The target is TonB, an energy transducer that powers nutrient uptake across the outer membrane of Pseudomonadota. The binder is a helical miniprotein of 91 residues.

Target sequence, possibly a single domain: MRWLRQPNGDDYVRFYPQRAMERDQEGSATVECIVDANGRLSCTIISEDPPGWGFGEATLRIARQFQVAPQTSDGRPTQGGRIRRTIRWQLQ

Starting binder: SAYERILGKLTSERARRALRKLVRFLRRHGERDVDAFLAYLAREIEKTRGMSLDEQVRAIHRVVEENIPVPVQAHAQLHWLLKVIIEALRQ

The predicted pose of the binder on its target:
Amino acid sequence: MRWLRQPNGDDYVRFYPQRAMERDQEGSATVECIVDANGRLSCTIISEDPPGWGFGEATLRIARQFQVAPQTSDGRPTQGGRIRRTIRWQLQ
Amino acid sequence: SAYERILGKLTSERARRALRKLVRFLRRHGERDVDAFLAYLAREIEKTRGMSLDEQVRAIHRVVEENIPVPVQAHAQLHWLLKVIIEALRQ
């Protein structure tokens, strides 16, 4: 995948769910995304582990920091591509 | 050891756990001489004591980034370990 934009380390710091950070809670979330016409990711939450700590929404926020190049290196559109990602939210 | 010197300055178990986690973090991400690196970090923490807590944490975070490869996803982990330790050392 050719990326025009990717999340940086500061995005992971600032999007860490605050209640989880304060309680040393770690977790993960899985999203499934479709590449739109502008190369941005339109995502839904597939799972959170553990639930109830905001890791799904945090992962959606990280996903919004991505932008895929609108064409592959050989000129084919990236729109409509399906991407599944799991983000781990660690403090250890 | 630098580890023992830093540990001896920490008065809370939360901060002591953070130091142990930082050692594991450094080993996981390729630091071969963790104690020497801790000695270096301790000196950098002392040099930056005049900064605000947030500025100091960011400065020490950069020192770590300049010396070991930190995956993008691990920056939150690194940031909070450093914040807990530095805050404790400032007290």
């Amino acid at each position: 995948m050719r990326w025009l934009r990717q999340p940086n380390g500061d995005d992971y710091v600032r999007f860490y769910p605050q209640r989880a950070m304060e309680r040393d809670q770690e977790g993960s979330a899985t999203v499934e995304c479709i590449v739109d016409a502008n190369g941005r990711l339109s995502c839904t939450i597939i799972s959170e582990d553990p639930p109830g700590w905001g890791f799904g929404e945090a992962t959606l926020r990280i996903a919004r920091q991505f932008q895929v190049a609108p064409q592959t290196s050989d000129g084919r559109p990236t729109q409509g591509g399906r991407i599944r990602r799991t983000i781990r939210w660690q403090l250890q | 050891s630098a580890y023992e010197r830093i540990l001896g300055k920490l008065t809370s178990e939360r901060a002591r756990r953070a130091l142990r986690k930082l050692v594991r973090f450094l080993r996981r991400h390729g630091e071969r001489d963790v104690d020497a690196f801790l000695a270096y970090l301790a000196r950098e923490i002392e040099k930056t004591r005049g900064m605000s807590l947030d500025e100091q944490v960011r400065a020490i975070h950069r020192v770590v980034e300049e010396n070991i490869p930190v995956p993008v996803q691990a920056h939150a982990q690194l940031h909070w370990l450093l914040k807990v330790i530095i805050e404790a050392l400032r007290q």

The site on TonB combines a helix-and-loop stretch from Pro7 to Asp24 with the end of the chain, from Arg88 to Gln92. It offers nonpolar surface at Tyr12, Val13, Tyr16, Met21 and Leu91, and negative charge at Glu22 and Asp24. All structures and outcomes here are computed: a prediction of the interface, not an assay, settles each comparison. Each mutant is made from, and compared with, the working design, meaning the best so far.

## Mutant 1: Arg14

With glutamate in place of Arg14, on binder helix 2, the prediction is about level. Arginine forms a salt bridge with target Asp24, whereas glutamate finds no lasting partner. That bridge appears dispensable, since even reversing the charge costs little. The starting binder remains the working design.

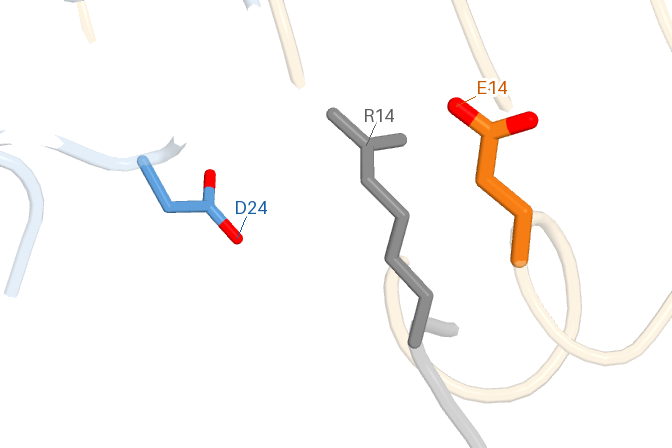
Glutamate (orange) in place of binder Arg14 (gray), with target Asp24 (blue). Here and below, any dashes link polar atoms that lie close in one sampled model; the text counts only contacts that most of the models share.

## Mutant 2: Gln77

Histidine in place of Gln77, on binder helix 5, comes out ahead in the prediction. Glutamine rests against target Leu91 and hydrogen-bonds to the backbone of Gln92. Histidine lies against both and bonds to the backbone of each, so its flat, polar ring seems to suit the target's tail. His77 is carried forward.

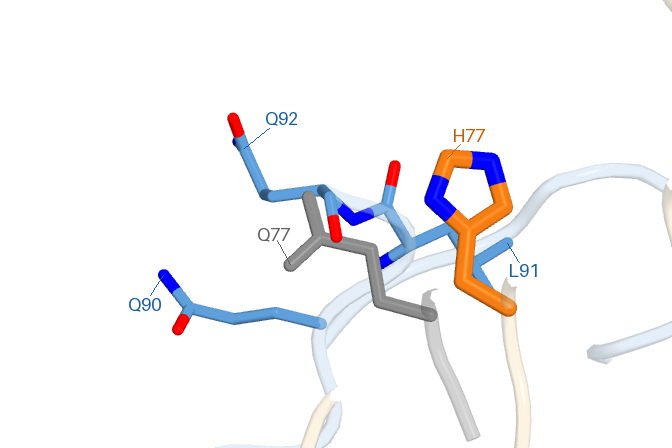
Histidine in place of binder Gln77, with target Gln90, Leu91 and Gln92.

## Mutant 3: Lys21

Asparagine in place of Lys21, on binder helix 2, falls behind. The lysine, which initially lay against target Gln92, forms a salt bridge with target Asp24 in the working design. Shorter and uncharged, asparagine holds no stable contact, and the lost charge pair probably explains the setback. Lys21 stays.

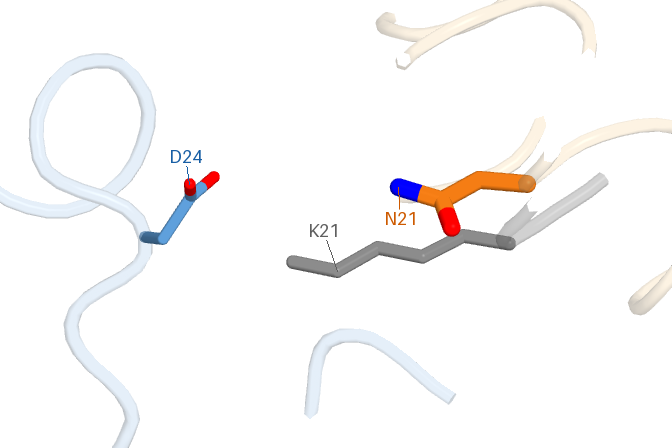
Asparagine in place of binder Lys21, with target Asp24.

## Mutant 4: Lys21

Tyrosine in place of Lys21 puts the binder far behind and is dropped. The prediction cannot place this mutant reliably, so its contacts are unknown. A neutral ring cannot reproduce the salt bridge to target Asp24, and its bulk may add to the cost.

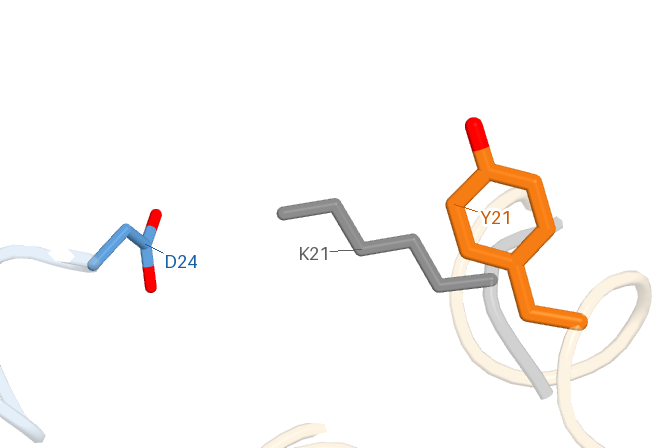
Tyrosine in place of binder Lys21, with target Asp24.

## Mutant 5: Trp80

Histidine in place of Trp80, on binder helix 5, makes little difference. Tryptophan covers target Met21 and Glu22 and hydrogen-bonds to the Met21 backbone. Histidine instead touches Met21 and Leu91 and hydrogen-bonds to Asp24, apparently an even trade. The working design keeps tryptophan.

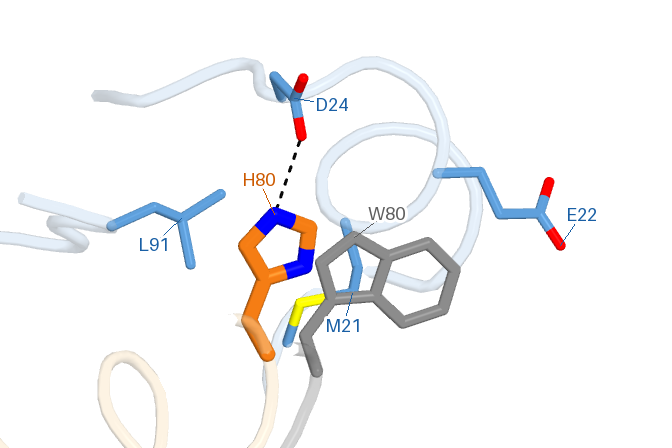
Histidine in place of binder Trp80, with target Met21, Glu22, Asp24 and Leu91.

## Mutant 6: Ala74

The prediction puts valine in place of Ala74, on binder helix 5, far ahead. Alanine only grazes target Gln92, while valine nestles against Gln90, Leu91 and Gln92, probably filling space that a methyl group leaves empty.

Other binder residues adjust: Arg28 gains contact with target Gln92 and Gln73 with target Gln90, while His77 loses its hydrogen bond to the Gln92 backbone. The broader packing seems to outweigh that loss, and Val74 joins the working design.

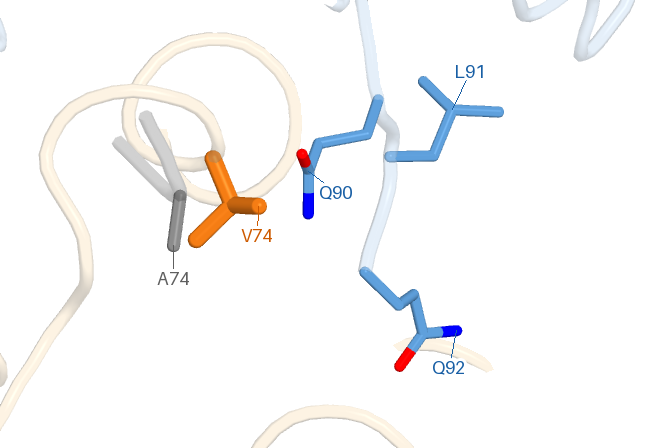
Valine in place of binder Ala74, with target Gln90, Leu91 and Gln92.

## Mutant 7: Val72

Glutamate in place of Val72, on binder helix 5, comes out far behind. Valine sits against target Asn8 and Tyr12, and the mutant has no dependable modelled position. A likely reason is the cost of stripping water from a charged group beside the tyrosine ring. Valine is retained.

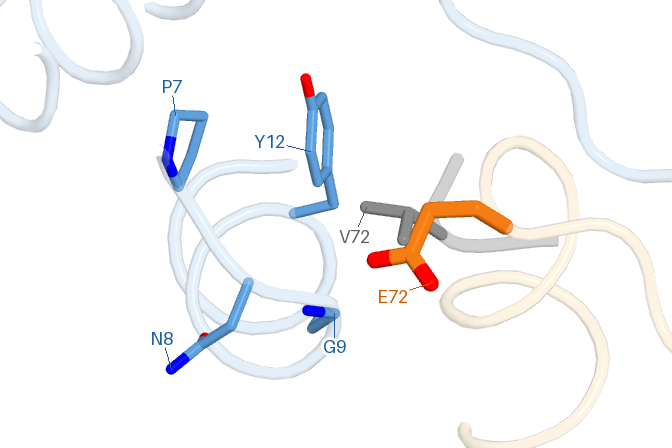
Glutamate in place of binder Val72, with target Pro7, Asn8, Gly9 and Tyr12.

## Mutant 8: Arg24

Tryptophan in place of Arg24, on binder helix 2, roughly ties with the working design and is not adopted. Arginine just brushes target Gln92, whereas the indole ring lies against it. Extra contact with this terminal residue seems to add little by itself.

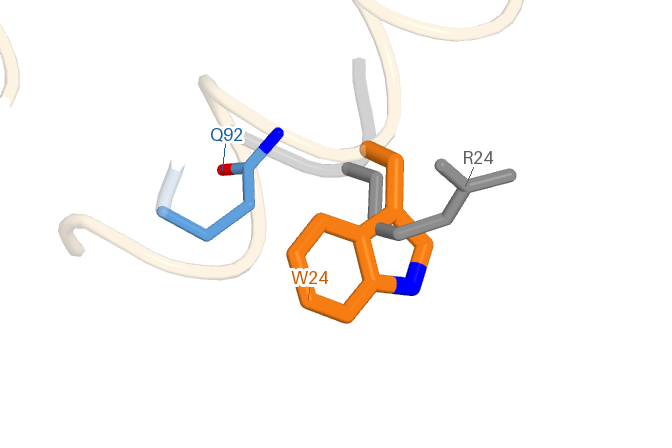
Tryptophan in place of binder Arg24, with target Gln92.

## Mutant 9: Ala76

With methionine in place of Ala76, on helix 5, the binder drops far behind. Alanine's methyl group meets target Tyr16, but the mutant yields no trustworthy arrangement. The surfaces may approach too closely here to admit a long side chain. Ala76 stays.

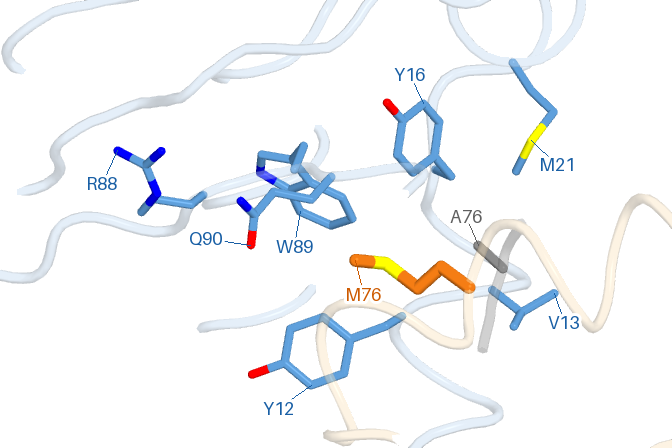
Methionine in place of binder Ala76, with target residues including Tyr12, Val13, Tyr16 and Met21.

## Mutant 10: Asn67

Histidine in place of Asn67, on binder helix 4, moves ahead in the prediction. Neither residue touches the target consistently, so the contacts do not explain the gain. His67 is carried forward alongside Val74 and His77.

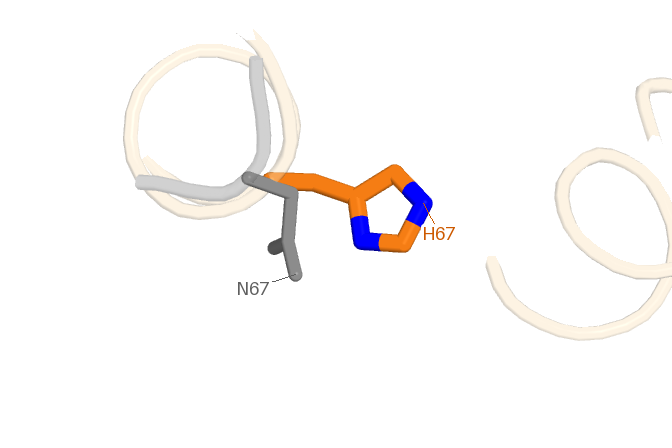
Histidine in place of binder Asn67, with no target residue near enough to draw.

## Mutant 11: Val72

Glutamate in place of Val72, now in the binder carrying His67, again lands far behind and is discarded. Valine here fits against target Asn8, Gly9 and Tyr12, and the mutant's placement is once more uncertain. The repeat supports the idea that this patch accommodates a carboxylate poorly.

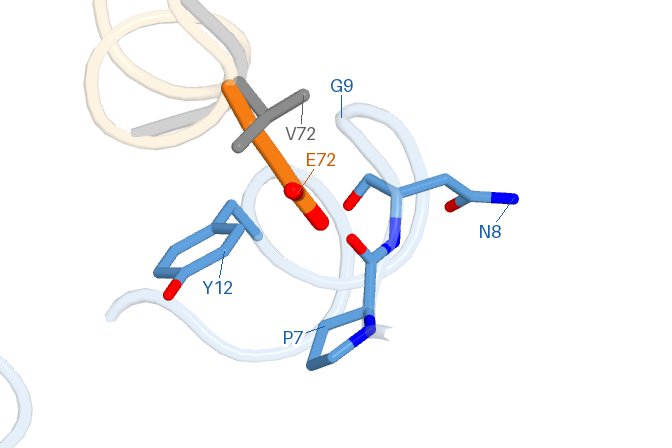
Glutamate in place of binder Val72, overlaid on the earlier design's pose, with target Pro7, Asn8, Gly9 and Tyr12.

## Mutant 12: Lys21

A binder with isoleucine in place of Lys21 comes out far behind. No reliable complex emerges, and a branched hydrocarbon has no charge to offer target Asp24, which plausibly accounts for the loss. The lysine is kept.

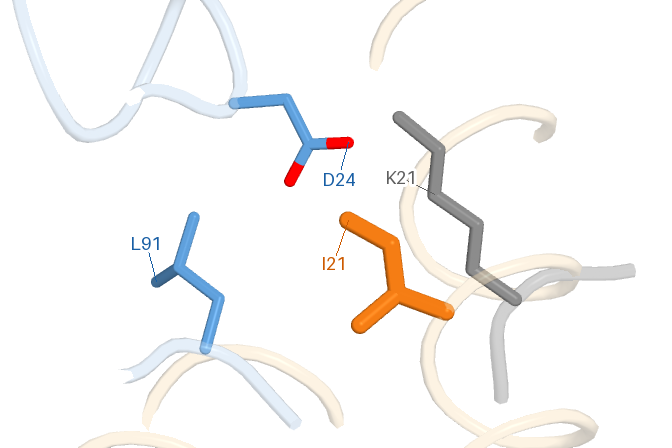
Isoleucine in place of binder Lys21, with target Asp24 and Leu91.

## Mutant 13: Phe25

Methionine in place of Phe25, on binder helix 2, trails the working design and is set aside. Phenylalanine lightly touches target Leu91 and Gln92, while methionine skims only Leu91. Such faint contacts explain little, though the rigid ring may help support the binder's own fold.

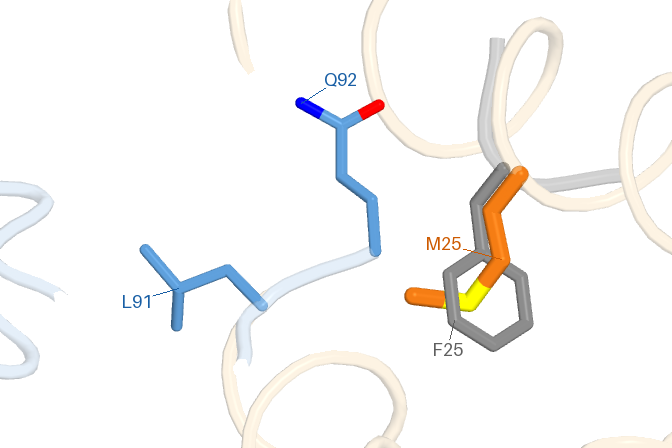
Methionine in place of binder Phe25, with target Leu91 and Gln92.

## Mutant 14: Ala76

Leucine in place of Ala76 leaves the binder far behind in the prediction. Alanine's fit against target Tyr16 gives way to an uncertain complex. Leucine, like methionine, is nonpolar and ordinarily suits an aromatic neighbour, so size is the likelier problem. Alanine remains.

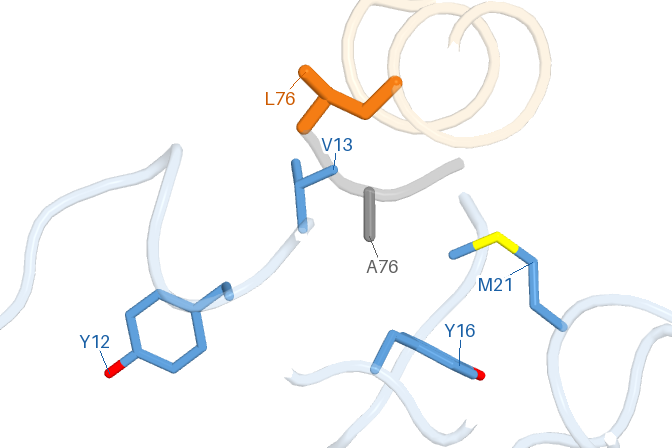
Leucine in place of binder Ala76, with target Tyr12, Val13, Tyr16 and Met21.

## Mutant 15: Lys21

With leucine in place of Lys21, the binder falls far behind, and the mutation is rejected. The salt bridge to target Asp24 is exchanged for a glancing touch on Gln92. Polar, aromatic and aliphatic replacements have all lost ground, which points to lysine's charge and reach as the useful features.

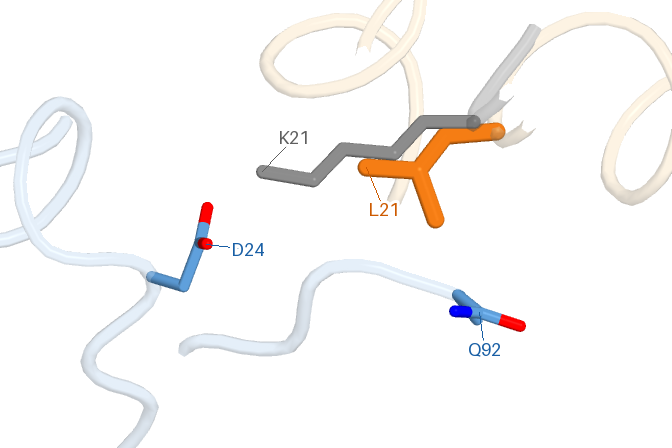
Leucine in place of binder Lys21, with target Asp24 and Gln92.

## Mutant 16: Trp80

Tyrosine in place of Trp80, on binder helix 5, comes out ahead and enters the working design. Both rings rest on target Met21 and Glu22, so the contacts leave the gain unexplained. The smaller ring may simply sit more comfortably on the same surface.

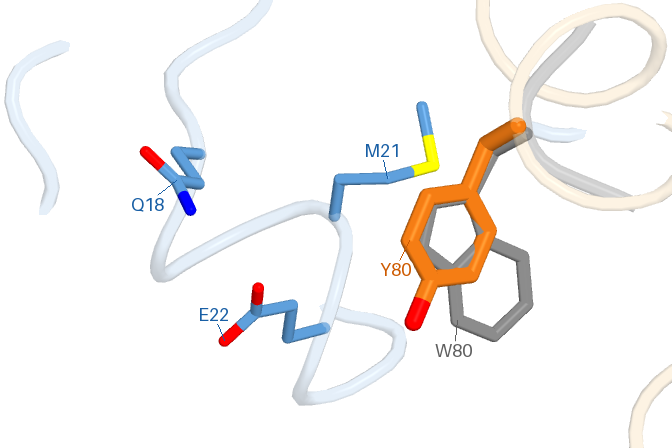
Tyrosine in place of binder Trp80, with target Gln18, Met21 and Glu22.

## Mutant 17: Ala76

Arginine in place of Ala76 sends the binder far behind and is not kept. Where alanine tucks against target Tyr16, this mutant cannot be positioned with confidence. Crowding would explain all three replacements here, with charge a possible further burden for arginine.

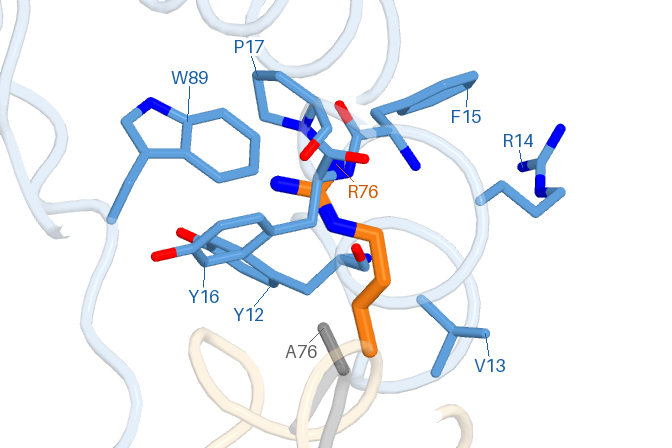
Arginine in place of binder Ala76, overlaid on the earlier design's pose, with target residues including Tyr12, Val13 and Tyr16.

## The resulting design

The best design overall carries histidine in place of Asn67, valine in place of Ala74, histidine in place of Gln77 and tyrosine in place of Trp80. It comes out far ahead of the starting binder, with a confidently predicted interface.

Final binder: SAYERILGKLTSERARRALRKLVRFLRRHGERDVDAFLAYLAREIEKTRGMSLDEQVRAIHRVVEEHIPVPVQVHAHLHYLLKVIIEALRQ

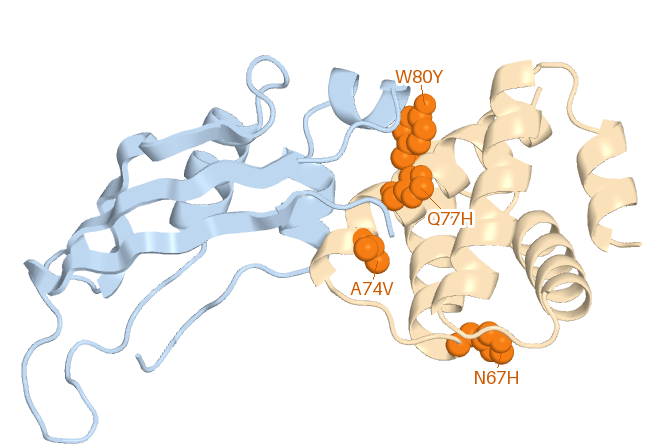
The final complex, with TonB in pale blue, the binder in pale orange and the side chains that differ from the start as orange spheres.

## What TonB wants from a binder

The predictions favor a binder whose helix 5 engages both parts of the site. Toward the target's tail, they prefer a compact, branched side chain at binder position 74, where valine meets Gln90 through Gln92. At 77 they prefer a ring that can hydrogen-bond: histidine contacts target Met21 and Leu91 and bonds to the Leu91 backbone.

Along the target's helical stretch, they favor nonpolar valine at 72 against Asn8, Gly9 and Tyr12, small alanine at 76 against Tyr16, and tyrosine at 80 against Met21 and Glu22. From helix 2, they favor a long, positive side chain, Lys21, paired with target Asp24. Binder His67 and Phe25 are also preferred, for unclear reasons. Binder Arg28, Gln73, His75 and His79 complete the modelled interface but remain untested.

The changes to avoid, as predicted, are bulk at binder position 76, negative charge at 72 and an uncharged residue at 21.